Designing a minibinder against archease

Our target is archease from Desulfatirhabdium butyrativorans, or possibly one domain of it. The site combines aromatic side chains on and beside its strands with a loop and nearby helix that carry acidic residues.

The target sequence: MPKPFYGFLDHTADLGIWVEGRDLCGLFANAALALSDLLVECPSDDPSRCSGRCFSIEQADLETLLVGWLREILYVWSVEKRYAARILCIELSEYRLTAKIELGYYDANRCELLHDIKAVTYHQVEVNRSHNGYRAQVIFDV

The starting design, a helical minibinder of 94 residues: NPLEEELRPIRRALKYLEVQLRYGKELLEKRDKKEAKKFLKKQLKKAKEVKKEYKELFKKVKKKKGKKKIKKKVKKAIKRIDNIIKEIEKILKQ

Predicted starting complex, target first:
Amino acid sequence: MPKPFYGFLDHTADLGIWVEGRDLCGLFANAALALSDLLVECPSDDPSRCSGRCFSIEQADLETLLVGWLREILYVWSVEKRYAARILCIELSEYRLTAKIELGYYDANRCELLHDIKAVTYHQVEVNRSHNGYRAQVIFDV
Amino acid sequence: NPLEEELRPIRRALKYLEVQLRYGKELLEKRDKKEAKKFLKKQLKKAKEVKKEYKELFKKVKKKKGKKKIKKKVKKAIKRIDNIIKEIEKILKQ
């Protein structure tokens, strides 16, 4: 499993994270990997069962694009019990994102469930330029 | 399985601590050593609490026959939290 660069926000009621990236594509990639890391822990010794999946979304701004992107990832987990194991490619043009993701799979003998995330919220969502790239924050409903 | 339901919140706390240790190391490298140590002292306290929770769960599991898989999971988790504690303590002594 890749090692996403993210951490936790000091919020009282819900699960909040910050995410960093060197550019916007890296930020969105790391956000998807961070969400998957919160959902499930699967040992990285089964790449042959992973499958590629393409995504294409467009929104009005970067914050709504980030929420939409993460909602796609959460939806795949909710319906298929598959998670973002690796980002194969990701492109961002203005407020359109296209991506191809290697999806891992859940196996009760191999994986451990972590957070039960109900929704990706718009509450306090931010995408900002930082000194060394970009930083975002997002809050999940658990 | 009721033991798995008890394990899940503790497992979330372990993930939290692993992520926080990673961030604390980054603070140490890139920012202020004093700030990083203050942050890690807070995480050490939480890590010791999580370890206590795992040890209490292990006592419950140890009493039950035929639960070898769960016993292994809890032992591995205790080892993971011990490594986090040792790593933080080492940083704080420097």
């Amino acid at each position: 499993m890749p090692k996403p660069f993210y951490g936790f926000l000091d919020h009282t009621a819900d699960l909040g994270i910050w995410v960093e990236g060197r550019d916007l594509c890296g930020l969105f990639a790391n956000a998807a990997l961070a969400l998957s890391d919160l959902l499930v822990e699967c040992p990285s010794d089964d790449p042959s069962r992973c499958s590629g999946r393409c995504f294409s979304i467009e929104q009005a701004d970067l914050e709504t694009l980030l929420v939409g992107w993460l909602r796609e990832i959460l939806y795949v987990w909710s319906v298929e019990k598959r998670y973002a194991a690796r980002i194969l490619c990701i492109e961002l043009s203005e407020y359109r994102l296209t991506a191809k993701i290697e999806l891992g799979y859940y196996d009760a003998n191999r994986c451990e469930l972590l957070h039960d995330i109900k929704a990706v919220t718009y509450h306090q969502v931010e995408v900002n330029r930082s000194h060394n790239g970009y930083r975002a924050q997002v809050i999940f409903d658990v | 399985n009721p033991l798995e339901e008890e394990l899940r919140p503790i497992r979330r706390a372990l993930k939290y601590l692993e992520v926080q240790l990673r961030y604390g190391k980054e603070l140490l490298e890139k920012r202020d050593k004093k700030e990083a140590k203050k942050f890690l002292k807070k995480q050490l306290k939480k890590a010791k609490e999580v370890k206590k929770e795992y040890k209490e769960l292990f006592k419950k599991v140890k009493k039950k026959k035929g639960k070898k898989k769960i016993k292994k999971k809890v032992k591995k988790a205790i080892k993971r939290i011990d490594n986090i504690i040792k790593e933080i303590e080492k940083i704080l002594k420097q």

Every structure and outcome here is a computed prediction, and none has been measured experimentally.

The binder lays its first helix along the site. Its Arg8, Arg11 and Arg12 meet the target loop from Glu112 to His115, and its Lys15 pairs with target Asp37 and Glu41. Farther along, binder Tyr16, Val19 and Tyr23 cover the target's Tyr6, Phe8 and Trp18. From the third helix, Lys73 and Arg80 form salt bridges with target Glu112 and Glu41, respectively. Each candidate is built on, and compared with, the best design so far, which we call the baseline.

We begin with P9A, K69N and K72S, and the candidate ranks about the same. Binder positions 9 and 72 have no consistent contact before or after, and Lys69 gives up only a glancing touch of target Asn109. Small contact changes around target Pro4 and Phe5 make no evident difference, so we keep the starting design.

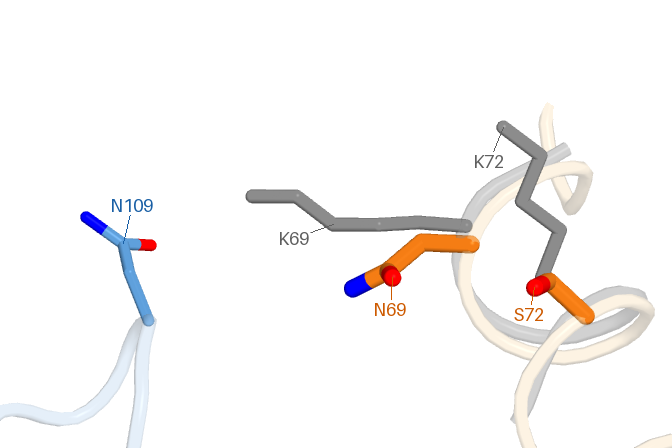
K69N and K72S are shown with target Asn109, with old side chains in gray, new ones in orange and target residues in blue. Here and below, any dashes link polar atoms that lie close in one sampled model; the text counts only contacts that most of the models share.

Next is Q20T, which ranks far worse. Binder Gln20 only grazes target Phe8, and threonine loses that contact. The pose also shifts, and binder Arg8 and Arg11 lose their hydrogen bonds to the target loop's backbone. So faint a contact hardly explains so large a drop; perhaps threonine, which branches close to the backbone, sits poorly in this helix.

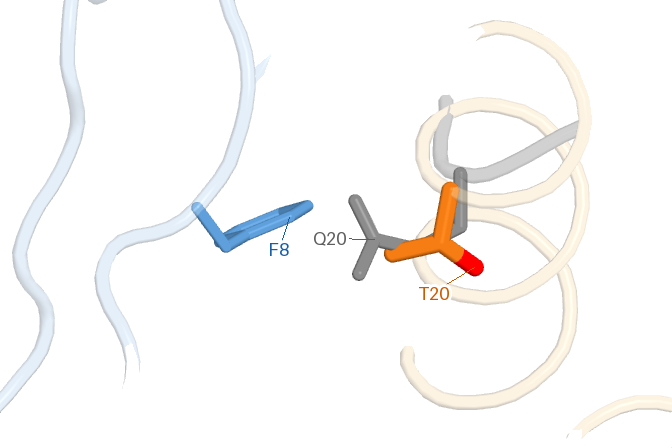
Q20T is shown with target Phe8.

With R11L, Q20R and K42M together, predicted affinity decreases sharply. Binder Leu11 still rests against target Glu112, but cannot reproduce arginine's salt bridge to it or its hydrogen bond to the backbone of target Leu113. The new Arg20 pairs with target Asp10, which binder position 42 stops brushing. That pair may be poor compensation, though we cannot separate the three substitutions.

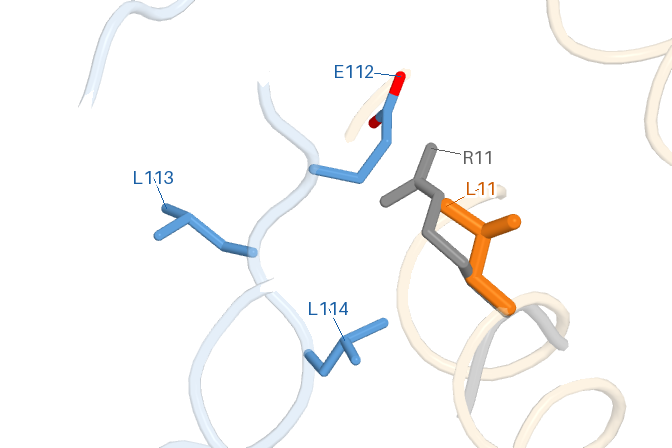
R11L is shown with target Glu112, Leu113 and Leu114.

Now take V19L, K69R and K73E. This candidate ranks far worse, and cannot be placed reliably on the target. In the baseline, binder Val19 nestles against target Tyr6 and Phe8, while binder Lys73 pairs with target Glu112. Leucine might crowd the rings, and glutamate might repel the former partner of Lys73, but both are inferences from the old contacts.

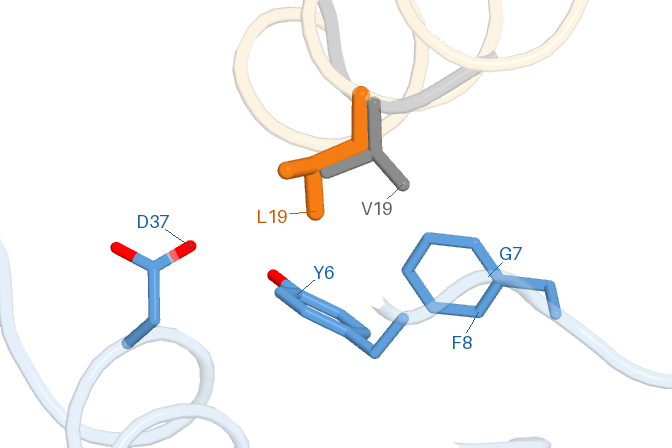
V19L is laid onto the earlier design's pose, beside target Tyr6, Gly7, Phe8 and Asp37.

R8H, on its own, brings a large decrease in predicted affinity. Binder Arg8 lies against target Leu113 and hydrogen bonds to the backbone of Leu114; with histidine, no dependable arrangement emerges. Being shorter and mostly uncharged, histidine probably lacks the reach and charge that suit this acidic loop.

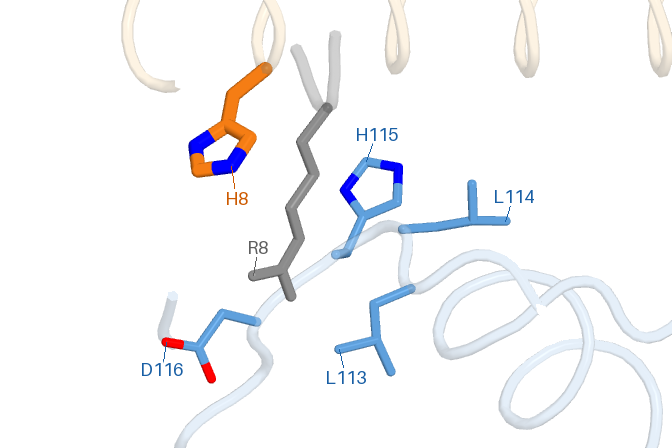
R8H is shown with target Leu113, Leu114, His115 and Asp116.

The next candidate combines A36G, K41E and K73R, and it ranks better. Binder Arg73 keeps the salt bridge to target Glu112, though without lysine's packing. Positions 36 and 41, in the binder's second helix, make no lasting contact. Elsewhere, binder Arg22 settles against target Lys3, and binder Arg31 pairs with target Glu20 while approaching the like-charged Arg135. The broader interface may help, but no single substitution can take the credit. All three enter the baseline.

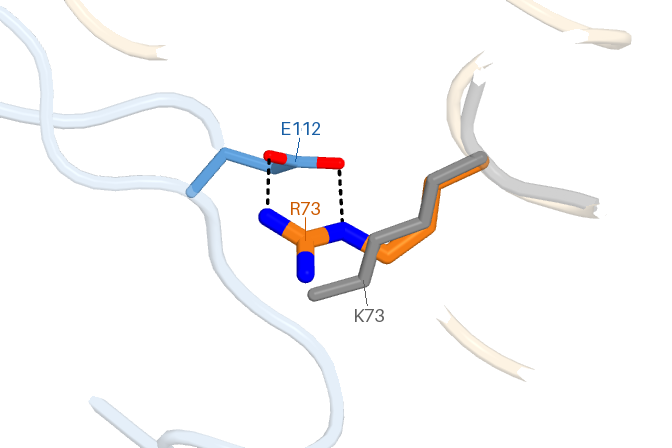
K73R is shown with target Glu112.

R12Q leaves predicted affinity essentially unchanged. Like the arginine it replaces, binder Gln12 hydrogen bonds to the backbone of target Leu114 and lies against Leu114 and His115. This suggests that a long hydrogen-bonding side chain is enough here, even without a charge. Binder Arg8 loses a salt bridge to target Asp116, and the baseline keeps Arg12.

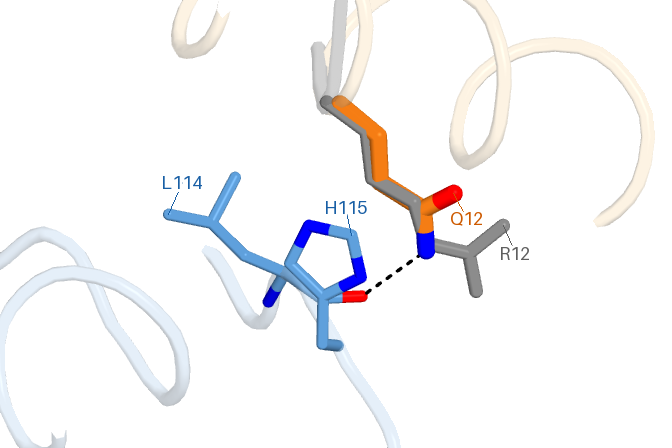
R12Q is shown with target Leu114 and His115.

Farther along the helix, Y23Q ranks worse. Binder Tyr23 presses against target Phe5 and Trp18, whereas glutamine only skims Pro4, Gly7 and Trp18. The salt bridge from binder Arg31 to target Glu20 also disappears. A flexible polar side chain seems a poor replacement for a broad ring on this aromatic surface.

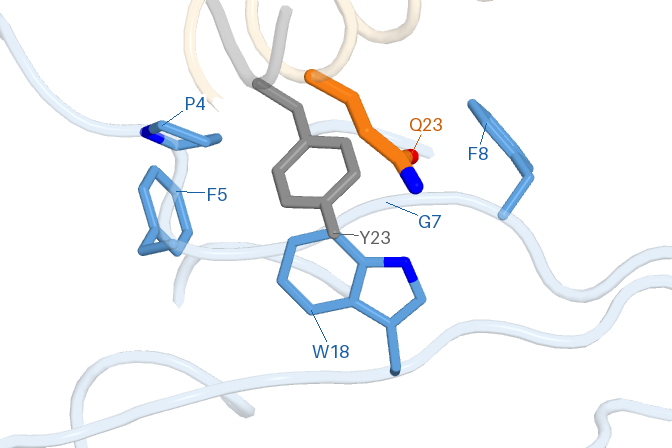
Y23Q is shown with target Pro4, Phe5, Gly7, Phe8 and Trp18.

When K15R, R22E and R73S come together, the design ranks far worse, and its placement becomes uncertain. In the baseline, binder Lys15 pairs with target Asp37 and Glu41, Arg22 touches target Lys3, and Arg73 pairs with target Glu112. Losing positive charge against an acidic site is a plausible cause, as is a poor fit for the bulkier Arg15.

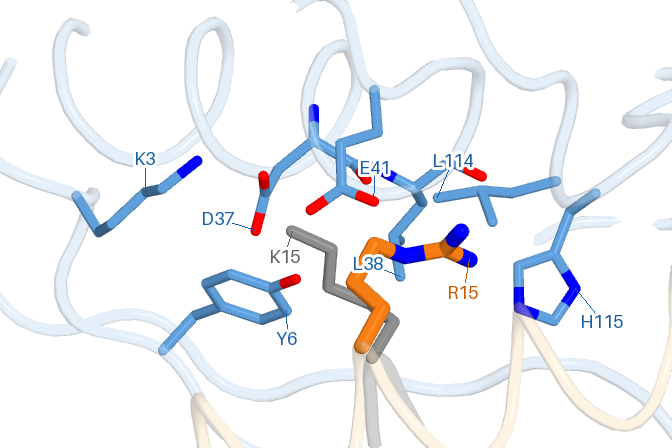
K15R is laid onto the earlier design's pose, with target residues including Asp37, Glu41 and Leu114.

With the single substitution L7K, predicted affinity increases. Binder Leu7 has no regular partner, but lysine reaches target Glu112 and forms a salt bridge. Its neighbours rearrange: binder Arg11 gains a salt bridge to target Glu41 and contact with Leu114, while binder Arg73 trades its Glu112 salt bridge for a hydrogen bond to the backbone of target Ala108. Binder Arg8 and Arg11 lose their backbone hydrogen bonds, so the new contacts apparently outweigh those given up. Lys7 joins the baseline.

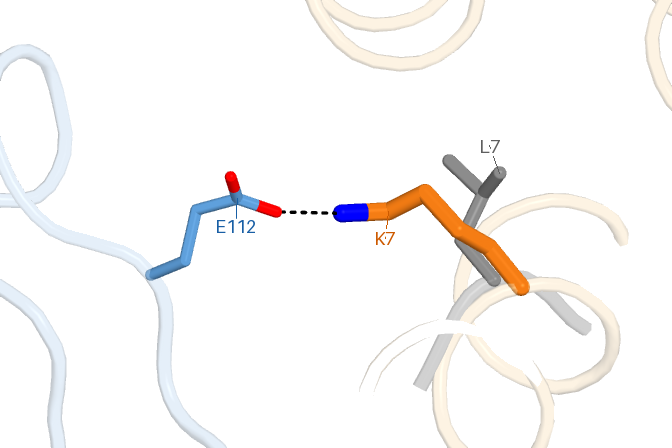
L7K is shown with target Glu112.

Now we have R11L, Y16F and K25A, a combination that ranks worse. Binder Leu11 stays against target Glu112 and Leu114 but loses the salt bridges to Glu41 and Glu112. Binder Phe16 meets target Phe8 just as tyrosine does. Binder Ala25, Leu21 and Arg22 gain contact with target Met1, which apparently does not make up for the losses.

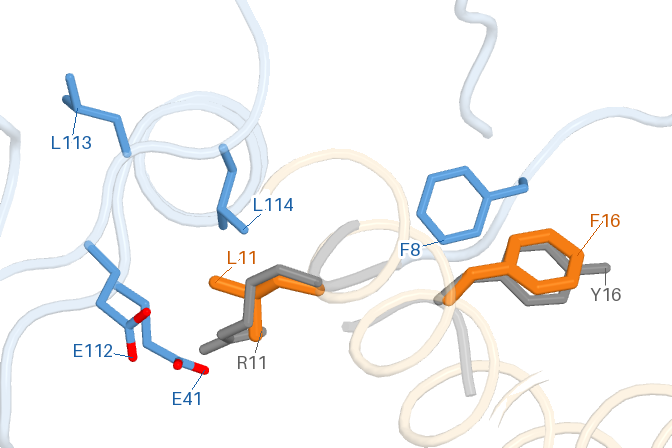
R11L and Y16F are shown with target Phe8, Glu41, Glu112, Leu113 and Leu114.

A related candidate carries R11L, K25A and K37R, and predicted affinity decreases. Binder position 11 loses the same salt bridges, Ala25 only brushes target Met1, and position 37 stays clear of the target. R11L is never tested alone, but its presence in three poorer candidates suggests that charge matters there beyond simple packing.

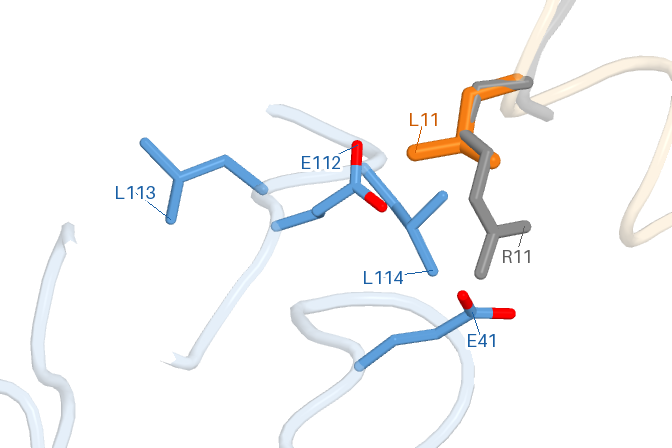
R11L is shown with target Glu41, Glu112, Leu113 and Leu114.

Y23F removes a hydroxyl group, and the candidate ranks worse. Binder Phe23 still lies against target Trp18 but no longer against Phe5. Taken with the glutamine result, this suggests that the ring and its hydroxyl both contribute to the fit, although no hydrogen bond from that hydroxyl is seen.

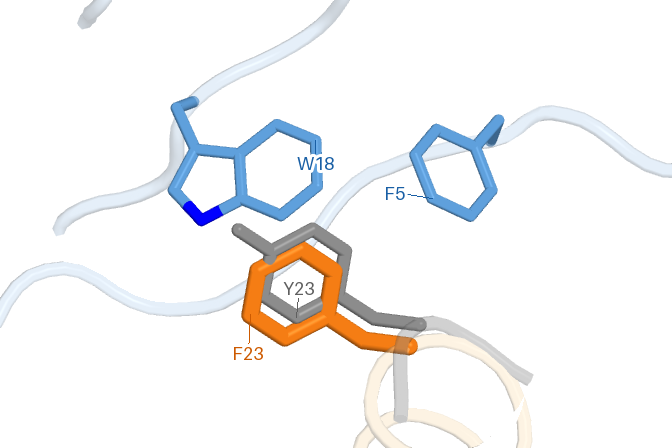
Y23F is shown with target Phe5 and Trp18.

With K15I, predicted affinity decreases greatly, and the modelled complex becomes unreliable. Binder Lys15 lies against target Asp37 and Leu114 and forms a salt bridge with Asp37. Isoleucine is shorter, branched and uncharged, so it probably leaves that acid without a partner in the middle of the interface.

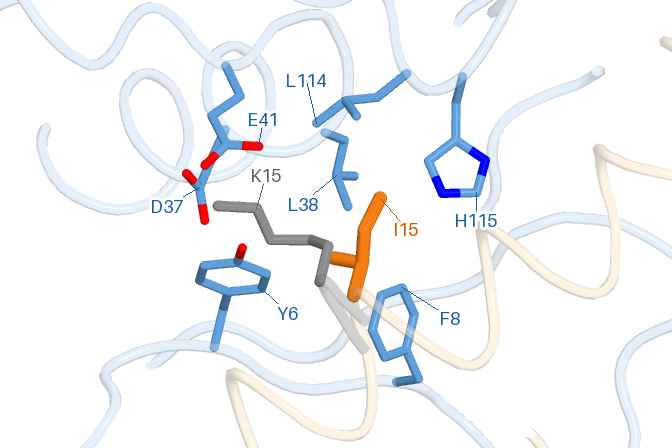
K15I is shown with target residues including Asp37, Glu41 and Leu114.

The candidate with R12Y, Y16W and Y23L ranks far worse. It has no trustworthy placement, so we reason from the baseline, where binder Arg12 holds target Leu114 and His115, Tyr16 meets target Phe8, and Tyr23 meets target Phe5 and Trp18. Bulky rings may not fit the first two positions, and leucine removes the ring from the third. Any of these could be responsible.

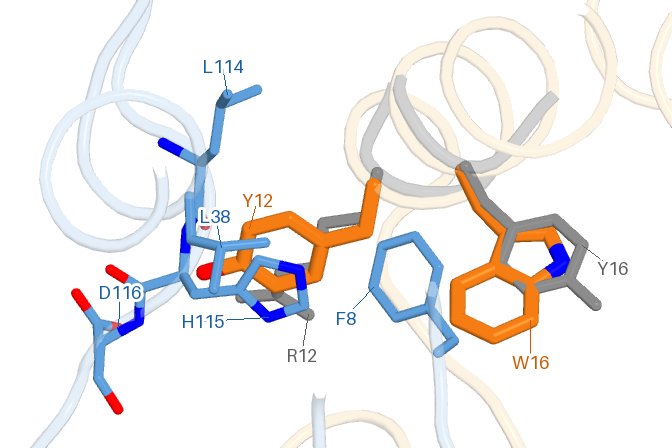
R12Y and Y16W are laid onto the earlier design's pose, with target residues including Phe8, Leu114 and His115.

Combining R22N, Y23L and R73I gives a steep decrease in predicted affinity, with no clear binding arrangement. Isoleucine's side chain cannot supply the hydrogen bonds that binder Arg73 makes to the backbone of target Ala108, Asn109 and Cys111. The binder also loses its Tyr23 ring and the arginine that leans on target Lys3, so the cause remains unresolved.

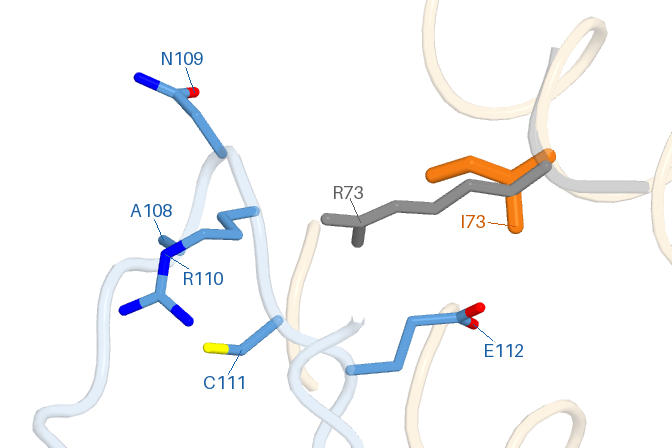
R73I is laid onto the earlier design's pose, beside the target stretch from Ala108 to Glu112.

The best design overall therefore carries L7K, A36G, K41E and K73R. It ranks better than the start, and its interface is predicted with confidence.

Its sequence is: NPLEEEKRPIRRALKYLEVQLRYGKELLEKRDKKEGKKFLEKQLKKAKEVKKEYKELFKKVKKKKGKKKIKKRVKKAIKRIDNIIKEIEKILKQ

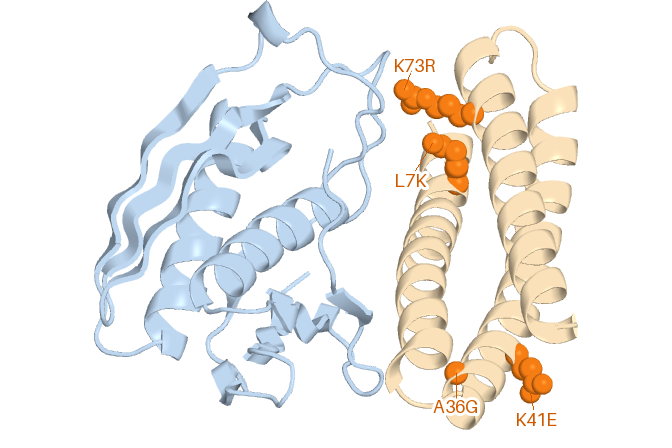
The whole final complex is shown with the target in pale blue, the binder in pale orange and side chains that differ from the start as orange spheres.

So what does this target want? The predictions favor a helix that offers long, positive side chains along one stretch and aromatic ones along the next. In the charged stretch, binder Lys7 pairs with target Glu112, Arg8 with Asp116, Arg11 with Glu41 and Glu112, and Lys15 with Asp37. Single substitutions support the choices at positions 7, 8 and 15, while the case for Arg11 rests on combinations. Binder position 12 accepts arginine or glutamine, both of which hydrogen bond to the target backbone. From the third helix, binder Arg73 holds the target loop's backbone and Arg80 pairs with target Glu41.

In the aromatic stretch, the predictions favor tyrosine at binder position 23, against target Phe5 and Trp18, with binder Tyr16, Val19 and Gln20 retained around target Phe8. They argue against histidine at 8, isoleucine at 15, threonine at 20, glutamine or phenylalanine at 23, and probably leucine at 11. Above all, they favor keeping positive charge within reach of the target's acids, and a full tyrosine against its rings.